Self-Test: Changing a Minibinder for Nucleoid-Associated Protein B1H07_02705

The target is nucleoid-associated protein B1H07_02705 from Campylobacterota, possibly a single domain of it: MFDPKDMSGMFEKLQEYSKQAREEQSQQIFNSSVGGGMVDISINGINEVVELNIDDELLDDKDSLKILLISAINDVLKQAEKNKEQQAVSLLSKVSPKTTE
The binder is an 84-residue minibinder, and this starting sequence is the first parent: SRRMRRLRRLWRLFEREARRFHRLMQRYADLVRQMKAAQAAGSPGGAALARRLRRQAEETHVEAARVFWKMLEIIYDYPQTAAQ

Predicted starting complex, target first:
Amino acid sequence: MFDPKDMSGMFEKLQEYSKQAREEQSQQIFNSSVGGGMVDISINGINEVVELNIDDELLDDKDSLKILLISAINDVLKQAEKNKEQQAVSLLSKVSPKTTE
Amino acid sequence: SRRMRRLRRLWRLFEREARRFHRLMQRYADLVRQMKAAQAAGSPGGAALARRLRRQAEETHVEAARVFWKMLEIIYDYPQTAAQ
Repeated sequence: MFDPKDMSGMFEKLQEYSKQAREEQSQQIFNSSVGGGMVDISINGINEVVELNIDDELLDDKDSLKILLISAINDVLKQAEKNKEQQAVSLLSKVSPKTTE
Repeated sequence: SRRMRRLRRLWRLFEREARRFHRLMQRYADLVRQMKAAQAAGSPGGAALARRLRRQAEETHVEAARVFWKMLEIIYDYPQTAAQ
């Protein structure tokens, strides 16, 4: 177990980094458009849906709507996860600069 | 209480990830040292080894970043109830 006294400054910095990281993620937007544009969805980096558009032609075709929605949702979640890894590497490099050439 | 049990669980998870992070960063530093030694040899074999070690160091750094990010996610939830 870490000694709280030994970690007080590091813990505060980590809390600061965690707040900054979450704020930056909430400002990022990822978009997916499927079915030739019949379904558009946008999420932010903390996985909140911020925009959803569905073409009126799909409202009478539940099977197609479900397929396209699942596709769009999965695509945008994949984009957000890929970006999270890139952010993690960037942040670690900033707080612990790499020594490789 | 339930809250205190939750805080203790979060702290144990954080410690586990912090130990893993420390080990990964030590391995990264060792791989970088070995890579530089292989480059300094100046031979084709040394260059090939250095390239392999660089790749291993980069992979280790990515894994360390993933663990570091997990530590930040854990700690984000921790101070919600802390009176300071």
All structures and effects below were calculated from models of the complex; none was measured in an experiment.

Problem: I75V/Y78F alters two neighbouring positions near the end of the binder's helix 2. How does this mutant compare with the parent?

Solution: It is predicted to stabilize the complex, and it becomes the new parent. V75 keeps the contacts I75 had with target residues F11, L14 and Q15. Y78 has only a marginal contact with F11, whereas F78 sits firmly against it. A less polar ring may suit this greasy patch, but the two changes came together, so neither can be credited alone.

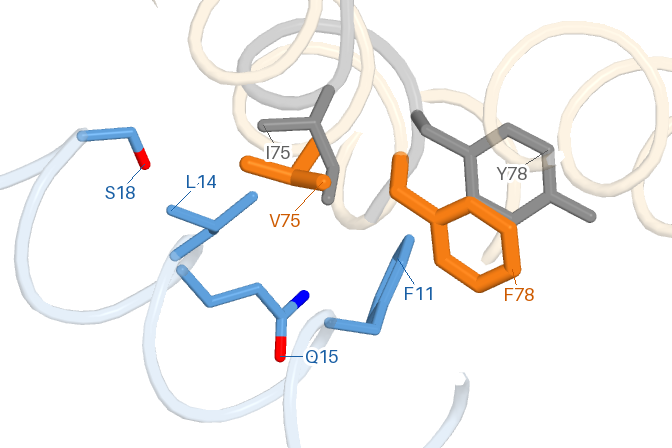
I75V/Y78F with target residues F11, L14, Q15 and S18; the old side chains are gray, the new ones orange and the target's blue. Dashes in these pictures mark polar contacts in a single prediction; the text counts only contacts that most of the models share.

Problem: H61W puts a large aromatic residue in the first half of helix 2. What does it do to predicted binding?

Solution: Predicted binding is unchanged, so the parent stays. H61 touches target residue L92. W61 keeps that contact, adds S93 and S96, and hydrogen-bonds to S93. The larger ring plausibly explains the wider reach, yet the contacts don't show why this brings no predicted gain.

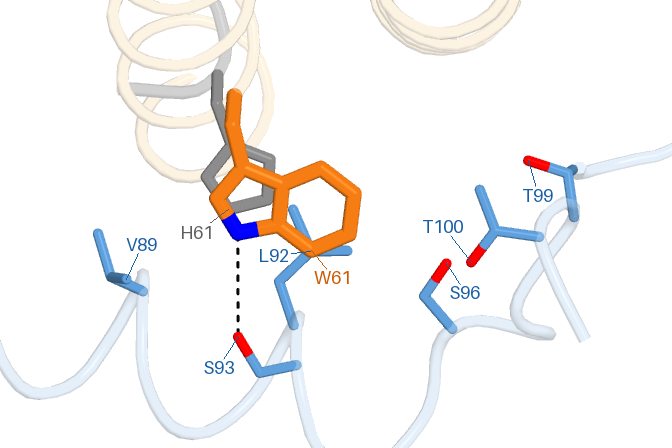
H61W with target residues V89, L92, S93, S96, T99 and T100.

Problem: M35Y/R66Y/Y76P combines a change near the end of helix 1 with two in helix 2. Is the complex helped or harmed?

Solution: This mutant is predicted to destabilize the complex severely, and the parent is kept. Position 35 has no steady target contact before or after. R66 forms a salt bridge with the target's E85; Y66 only rests against that residue. Y76 contacts S18 and R22 and hydrogen-bonds to R22, while P76 is left with a faint touch on S18. Losing a charge pair and an aromatic side chain probably hurts, though the three changes can't be separated.

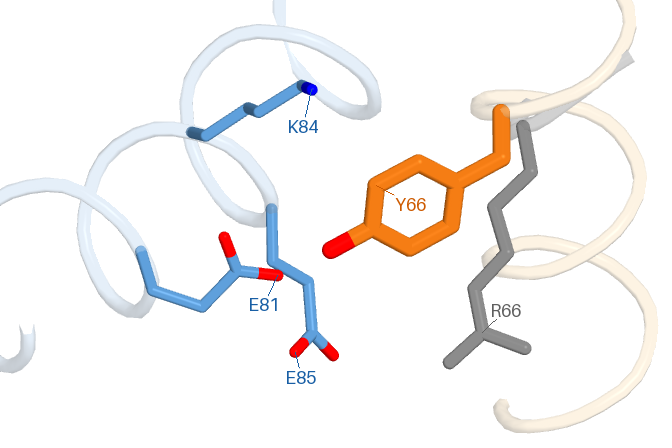
R66Y with target residues E81, K84 and E85.

Problem: R19Q/H22N/V75H places polar side chains at two positions in helix 1 and one in helix 2. What follows?

Solution: Affinity is expected to be greatly reduced, so the parent remains. In the parent, R19 has no steady contact, H22 touches target residue P4, and V75 lies against F11, L14 and Q15. The model of the mutant is too uncertain for its new contacts to be read. A polar histidine may fit poorly beside F11 and L14, but the blame can't be assigned to one change.

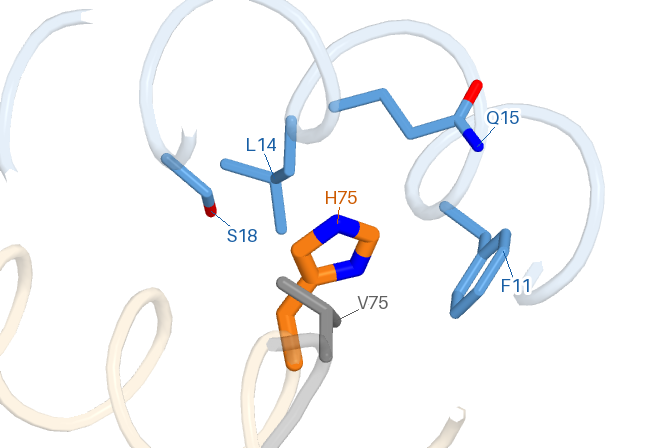
V75H with target residues F11, L14, Q15 and S18.

Problem: R20L replaces a positive charge with a greasy side chain in the middle of helix 1. Does predicted binding shift?

Solution: No real difference is predicted, and the parent stands. Neither R20 nor L20 makes a steady contact with the target, which probably explains the result. Elsewhere the model loses A18's contact with M7, H22's with P4 and M71's with L14, evidently without a predicted cost.

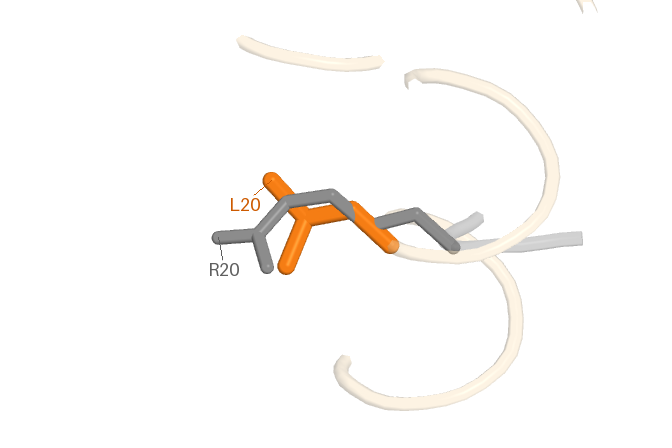
R20L, with no target residue close enough to be drawn.

Problem: E15Q/H61W removes a negative charge from helix 1 and brings tryptophan back to position 61 in helix 2. Where does the pair land?

Solution: Predicted binding is again level with the parent, which is retained. E15 touches target residue M7, and Q15 has no steady contact. W61 once more spans L92, S93 and S96, with a hydrogen bond to S93. Binder residues A18 and H22 lose their contacts with M7 and P4. Gains and losses may offset each other, though the contacts can't prove it.

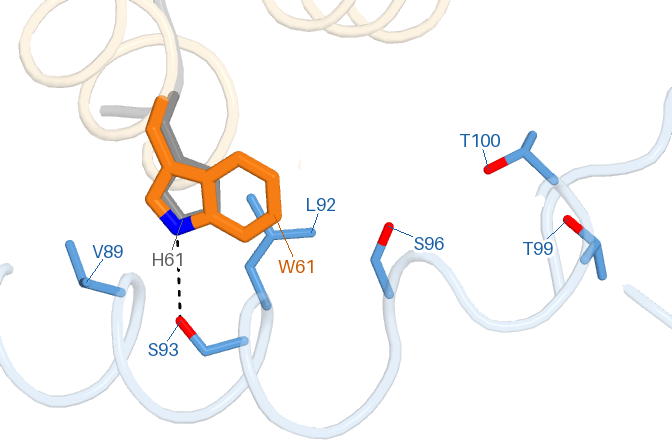
H61W, from the E15Q/H61W mutant, with target residues V89, L92, S93, S96, T99 and T100.

Problem: A65N/F78L changes a small residue in the middle of helix 2 and an aromatic one near its end. Can the complex absorb both?

Solution: It can't, according to the model: the mutant is predicted to destabilize the complex strongly, and the parent is kept. A65 nestles against target residues A88, V89 and L92, and F78 against F11. The mutant's own placement is unreliable, so its contacts remain unknown. A larger, polar asparagine plausibly suits that greasy pocket badly, but L78 could share the blame.

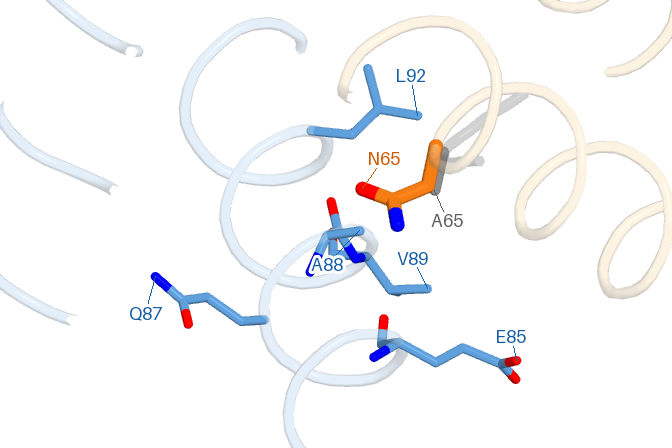
A65N, laid onto the earlier design's pose, with target residues E85, Q87, A88, V89 and L92.

Problem: Q39R/H61W/F78Y changes the end of helix 1, position 61, and position 78, where it restores the starting tyrosine. What is the combined effect?

Solution: Predicted binding is improved, and all three changes are carried into the new parent. Q39 has no steady contact, while R39 hydrogen-bonds to the backbone of E101, the target's last residue. W61 widens the old contact with L92 to include S93, S96 and K98. Y78 stays against F11, as F78 did. The added reach of R39 and W61 may help, but H61W alone brought no predicted gain, and no mutant isolates the other two.

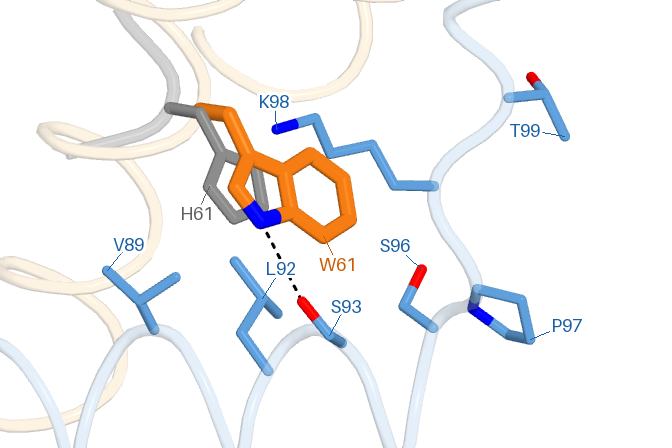
H61W, from the Q39R/H61W/F78Y mutant, with target residues V89, L92, S93, S96, P97, K98 and T99.

Problem: R19L/M35G changes two positions in helix 1, one mid-helix and one near its end. Does it matter?

Solution: The mutant is predicted to bind about as well as the parent, which stays in place. R19 only grazes target residue M7, whereas L19 makes a fuller contact with it. Position 35 touches nothing steadily in either form. Binder residue F68 also trades F2 for M1. One more greasy contact at the rim apparently adds little.

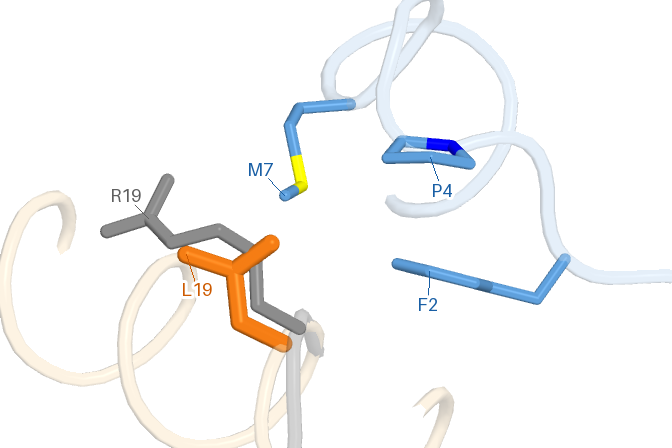
R19L with target residues F2, P4 and M7.

Problem: A65L/F68M alters two nearby positions in the middle of helix 2, making one side chain larger and replacing an aromatic ring at the other. How does the complex respond?

Solution: A large loss of affinity is expected, and the parent is unchanged. A65 sits against A88, V89 and L92 of the target; F68 covers F2, L14, L91, L92 and V95. No trustworthy placement exists for the mutant. Leucine may be too bulky where alanine fits, and methionine lacks the ring, but the pair can't be untangled.

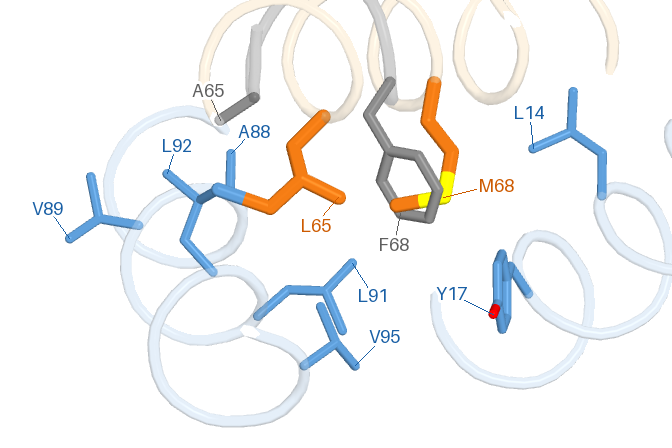
A65L/F68M with target residues L14, Y17, A88, V89, L91, L92 and V95.

Problem: R66N/E73D shortens two charged positions on helix 2, one losing its charge and the other keeping it. What is the consequence?

Solution: Predicted binding is reduced, so the parent holds. R66 has a salt bridge with the target's E85, while N66 makes only slight contact with E85 and A88. E73 pairs with K84, but D73 has no steady contact. Both charge pairs disappear, which probably accounts for the loss, although their separate shares are unknown.

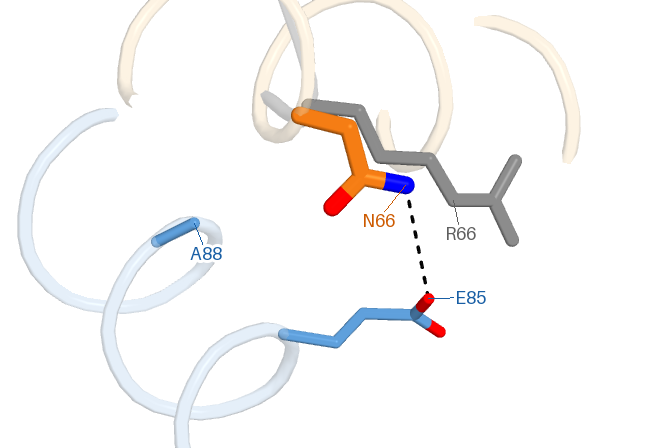
R66N with target residues E85 and A88.

Problem: E58F/V75T/Y76Q changes the start of helix 2 and two adjoining positions near its end. Better, worse or level?

Solution: Much worse: the mutant is predicted to destabilize the complex strongly, and the parent remains. E58 forms a salt bridge with the target's K98, and F58 has no steady contact. T75 keeps F11, L14 and Q15 but loses S18. Q76 keeps S18 but loses R22. Lost charge pairing and aromatic surface are likely contributors, with no way to rank the three changes.

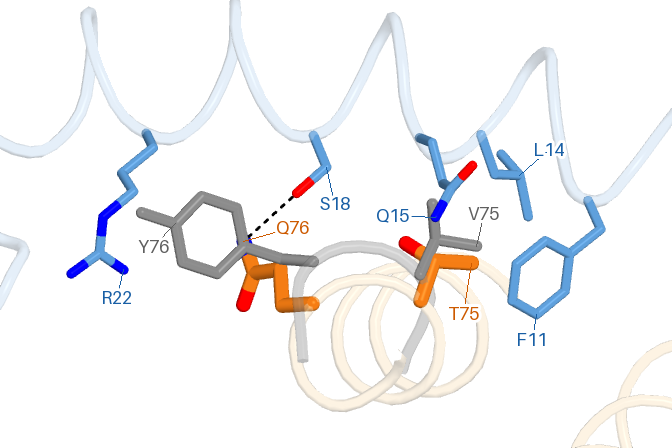
V75T/Y76Q with target residues F11, L14, Q15, S18 and R22.

Problem: E15Q, now tested alone, swaps a charged side chain in helix 1 for a neutral one of similar size. Does the charge count?

Solution: Apparently not, since predicted binding is unchanged and the parent stays. E15 and Q15 both touch target residue M7. That neighbour is uncharged, so a negative charge probably offers little advantage here.

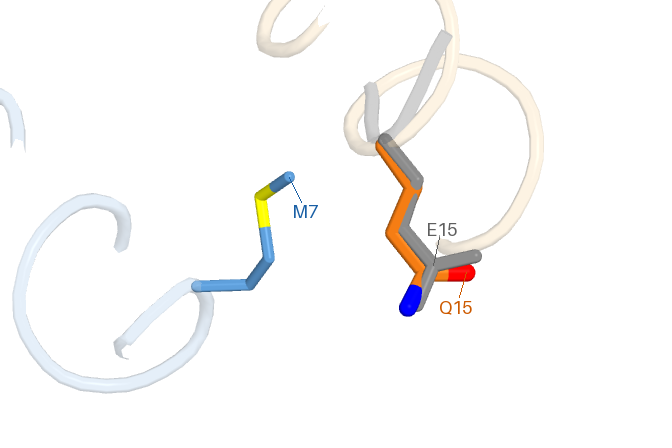
E15Q with target residue M7.

Problem: E58D shortens the acidic side chain at the start of helix 2 while keeping its charge. Is the complex sensitive to this?

Solution: The change is predicted to be neutral, and the parent is kept. E58 and D58 each form a salt bridge with the target's K98. Preserving the negative charge seems sufficient, even on a shorter side chain.

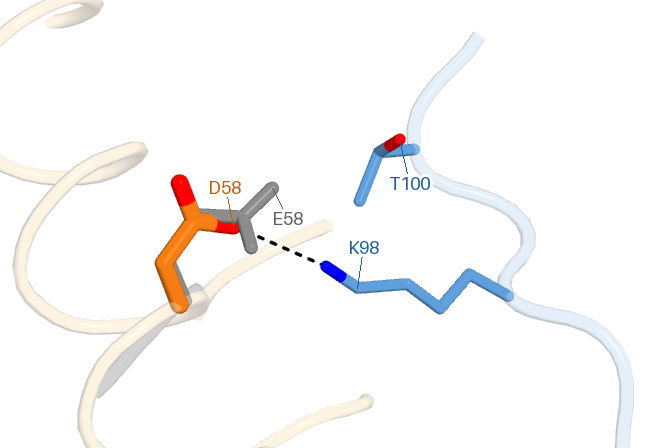
E58D with target residues K98 and T100.

Problem: L72R puts a long, positively charged side chain on the second half of helix 2. What happens with this single change?

Solution: It is predicted to destabilize the complex greatly, so the parent stands. L72 contacts target residues L14, Y17 and S18; R72 gives these up and touches L91 instead. Binder residue W69 also loses contact with A21 and K84, and Y28 with K98. A charge probably sits poorly in this largely greasy region, and a new hydrogen bond from Y76 to R22 doesn't make up for it.

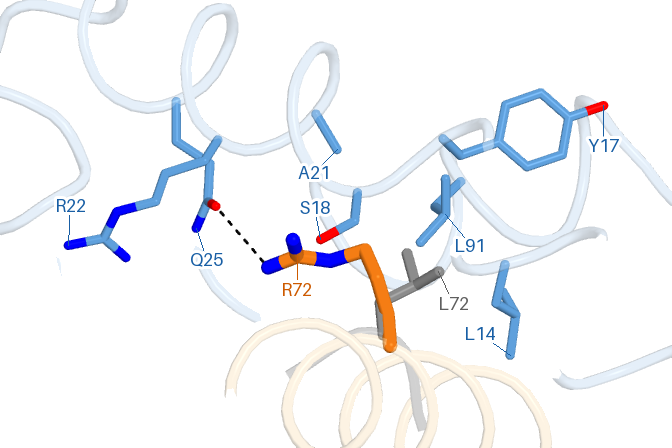
L72R with target residues L14, Y17, S18, A21, R22, Q25 and L91.

Problem: P79K replaces proline with lysine at the far end of helix 2. Does the edge of the interface respond?

Solution: It does: the change is expected to enhance affinity, and K79 enters the parent. P79 has no steady target contact, whereas K79 lies against Q15. Lysine's longer, polar side chain plausibly suits that polar neighbour. Y76 loses its contact with S18, at no evident net cost.

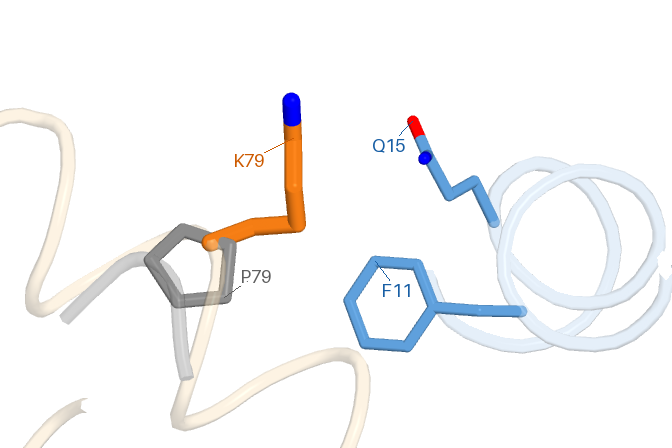
P79K with target residues F11 and Q15.

The best design overall is this last parent, which carries Q39R, H61W, I75V and P79K relative to the start and is predicted to bind far better: SRRMRRLRRLWRLFEREARRFHRLMQRYADLVRQMKAARAAGSPGGAALARRLRRQAEETWVEAARVFWKMLEIVYDYKQTAAQ

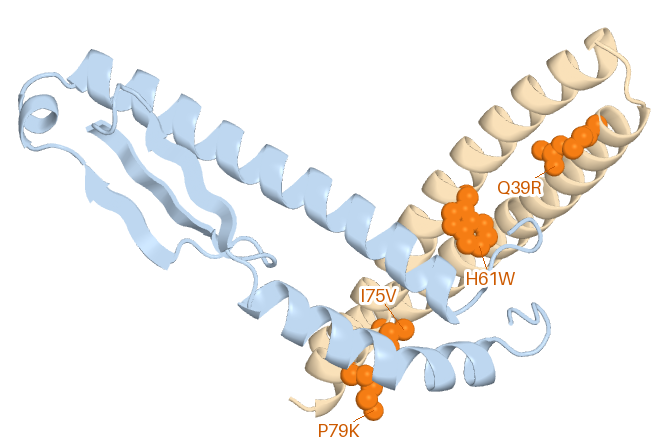
The whole final complex, with the target pale blue, the binder pale orange, and the side chains that differ from the start shown as orange spheres.

What does this target want from a binder? The predictions favor a greasy core. On helix 1, W11, F14, A18 and F21 meet target residues such as F2, M7, M10, F11, L14 and L92; apart from their shifting contacts, these four were never tested directly. On helix 2, A65, F68, W69, L72 and V75 carry the centre. Position 72 gives the clearest lesson: keep leucine and avoid arginine. Keep position 65 small, 68 aromatic and 75 greasy, though the evidence there comes from combined changes.

Around the core, charges should match. An acid at 58 faces K98, and glutamate or aspartate serves equally well. R66 opposite E85 and E73 opposite K84 also look worth keeping, as does an aromatic residue at 76 near R22, but none of these was isolated. Position 78 accepts phenylalanine or tyrosine beside F11.

At the edges, lysine at 79 is favored on its own evidence. Tryptophan at 61 and arginine at 39 are favored only as part of a combination. Positions 15 and 20 tolerate the single changes tried, so they offer room to vary but little expected gain.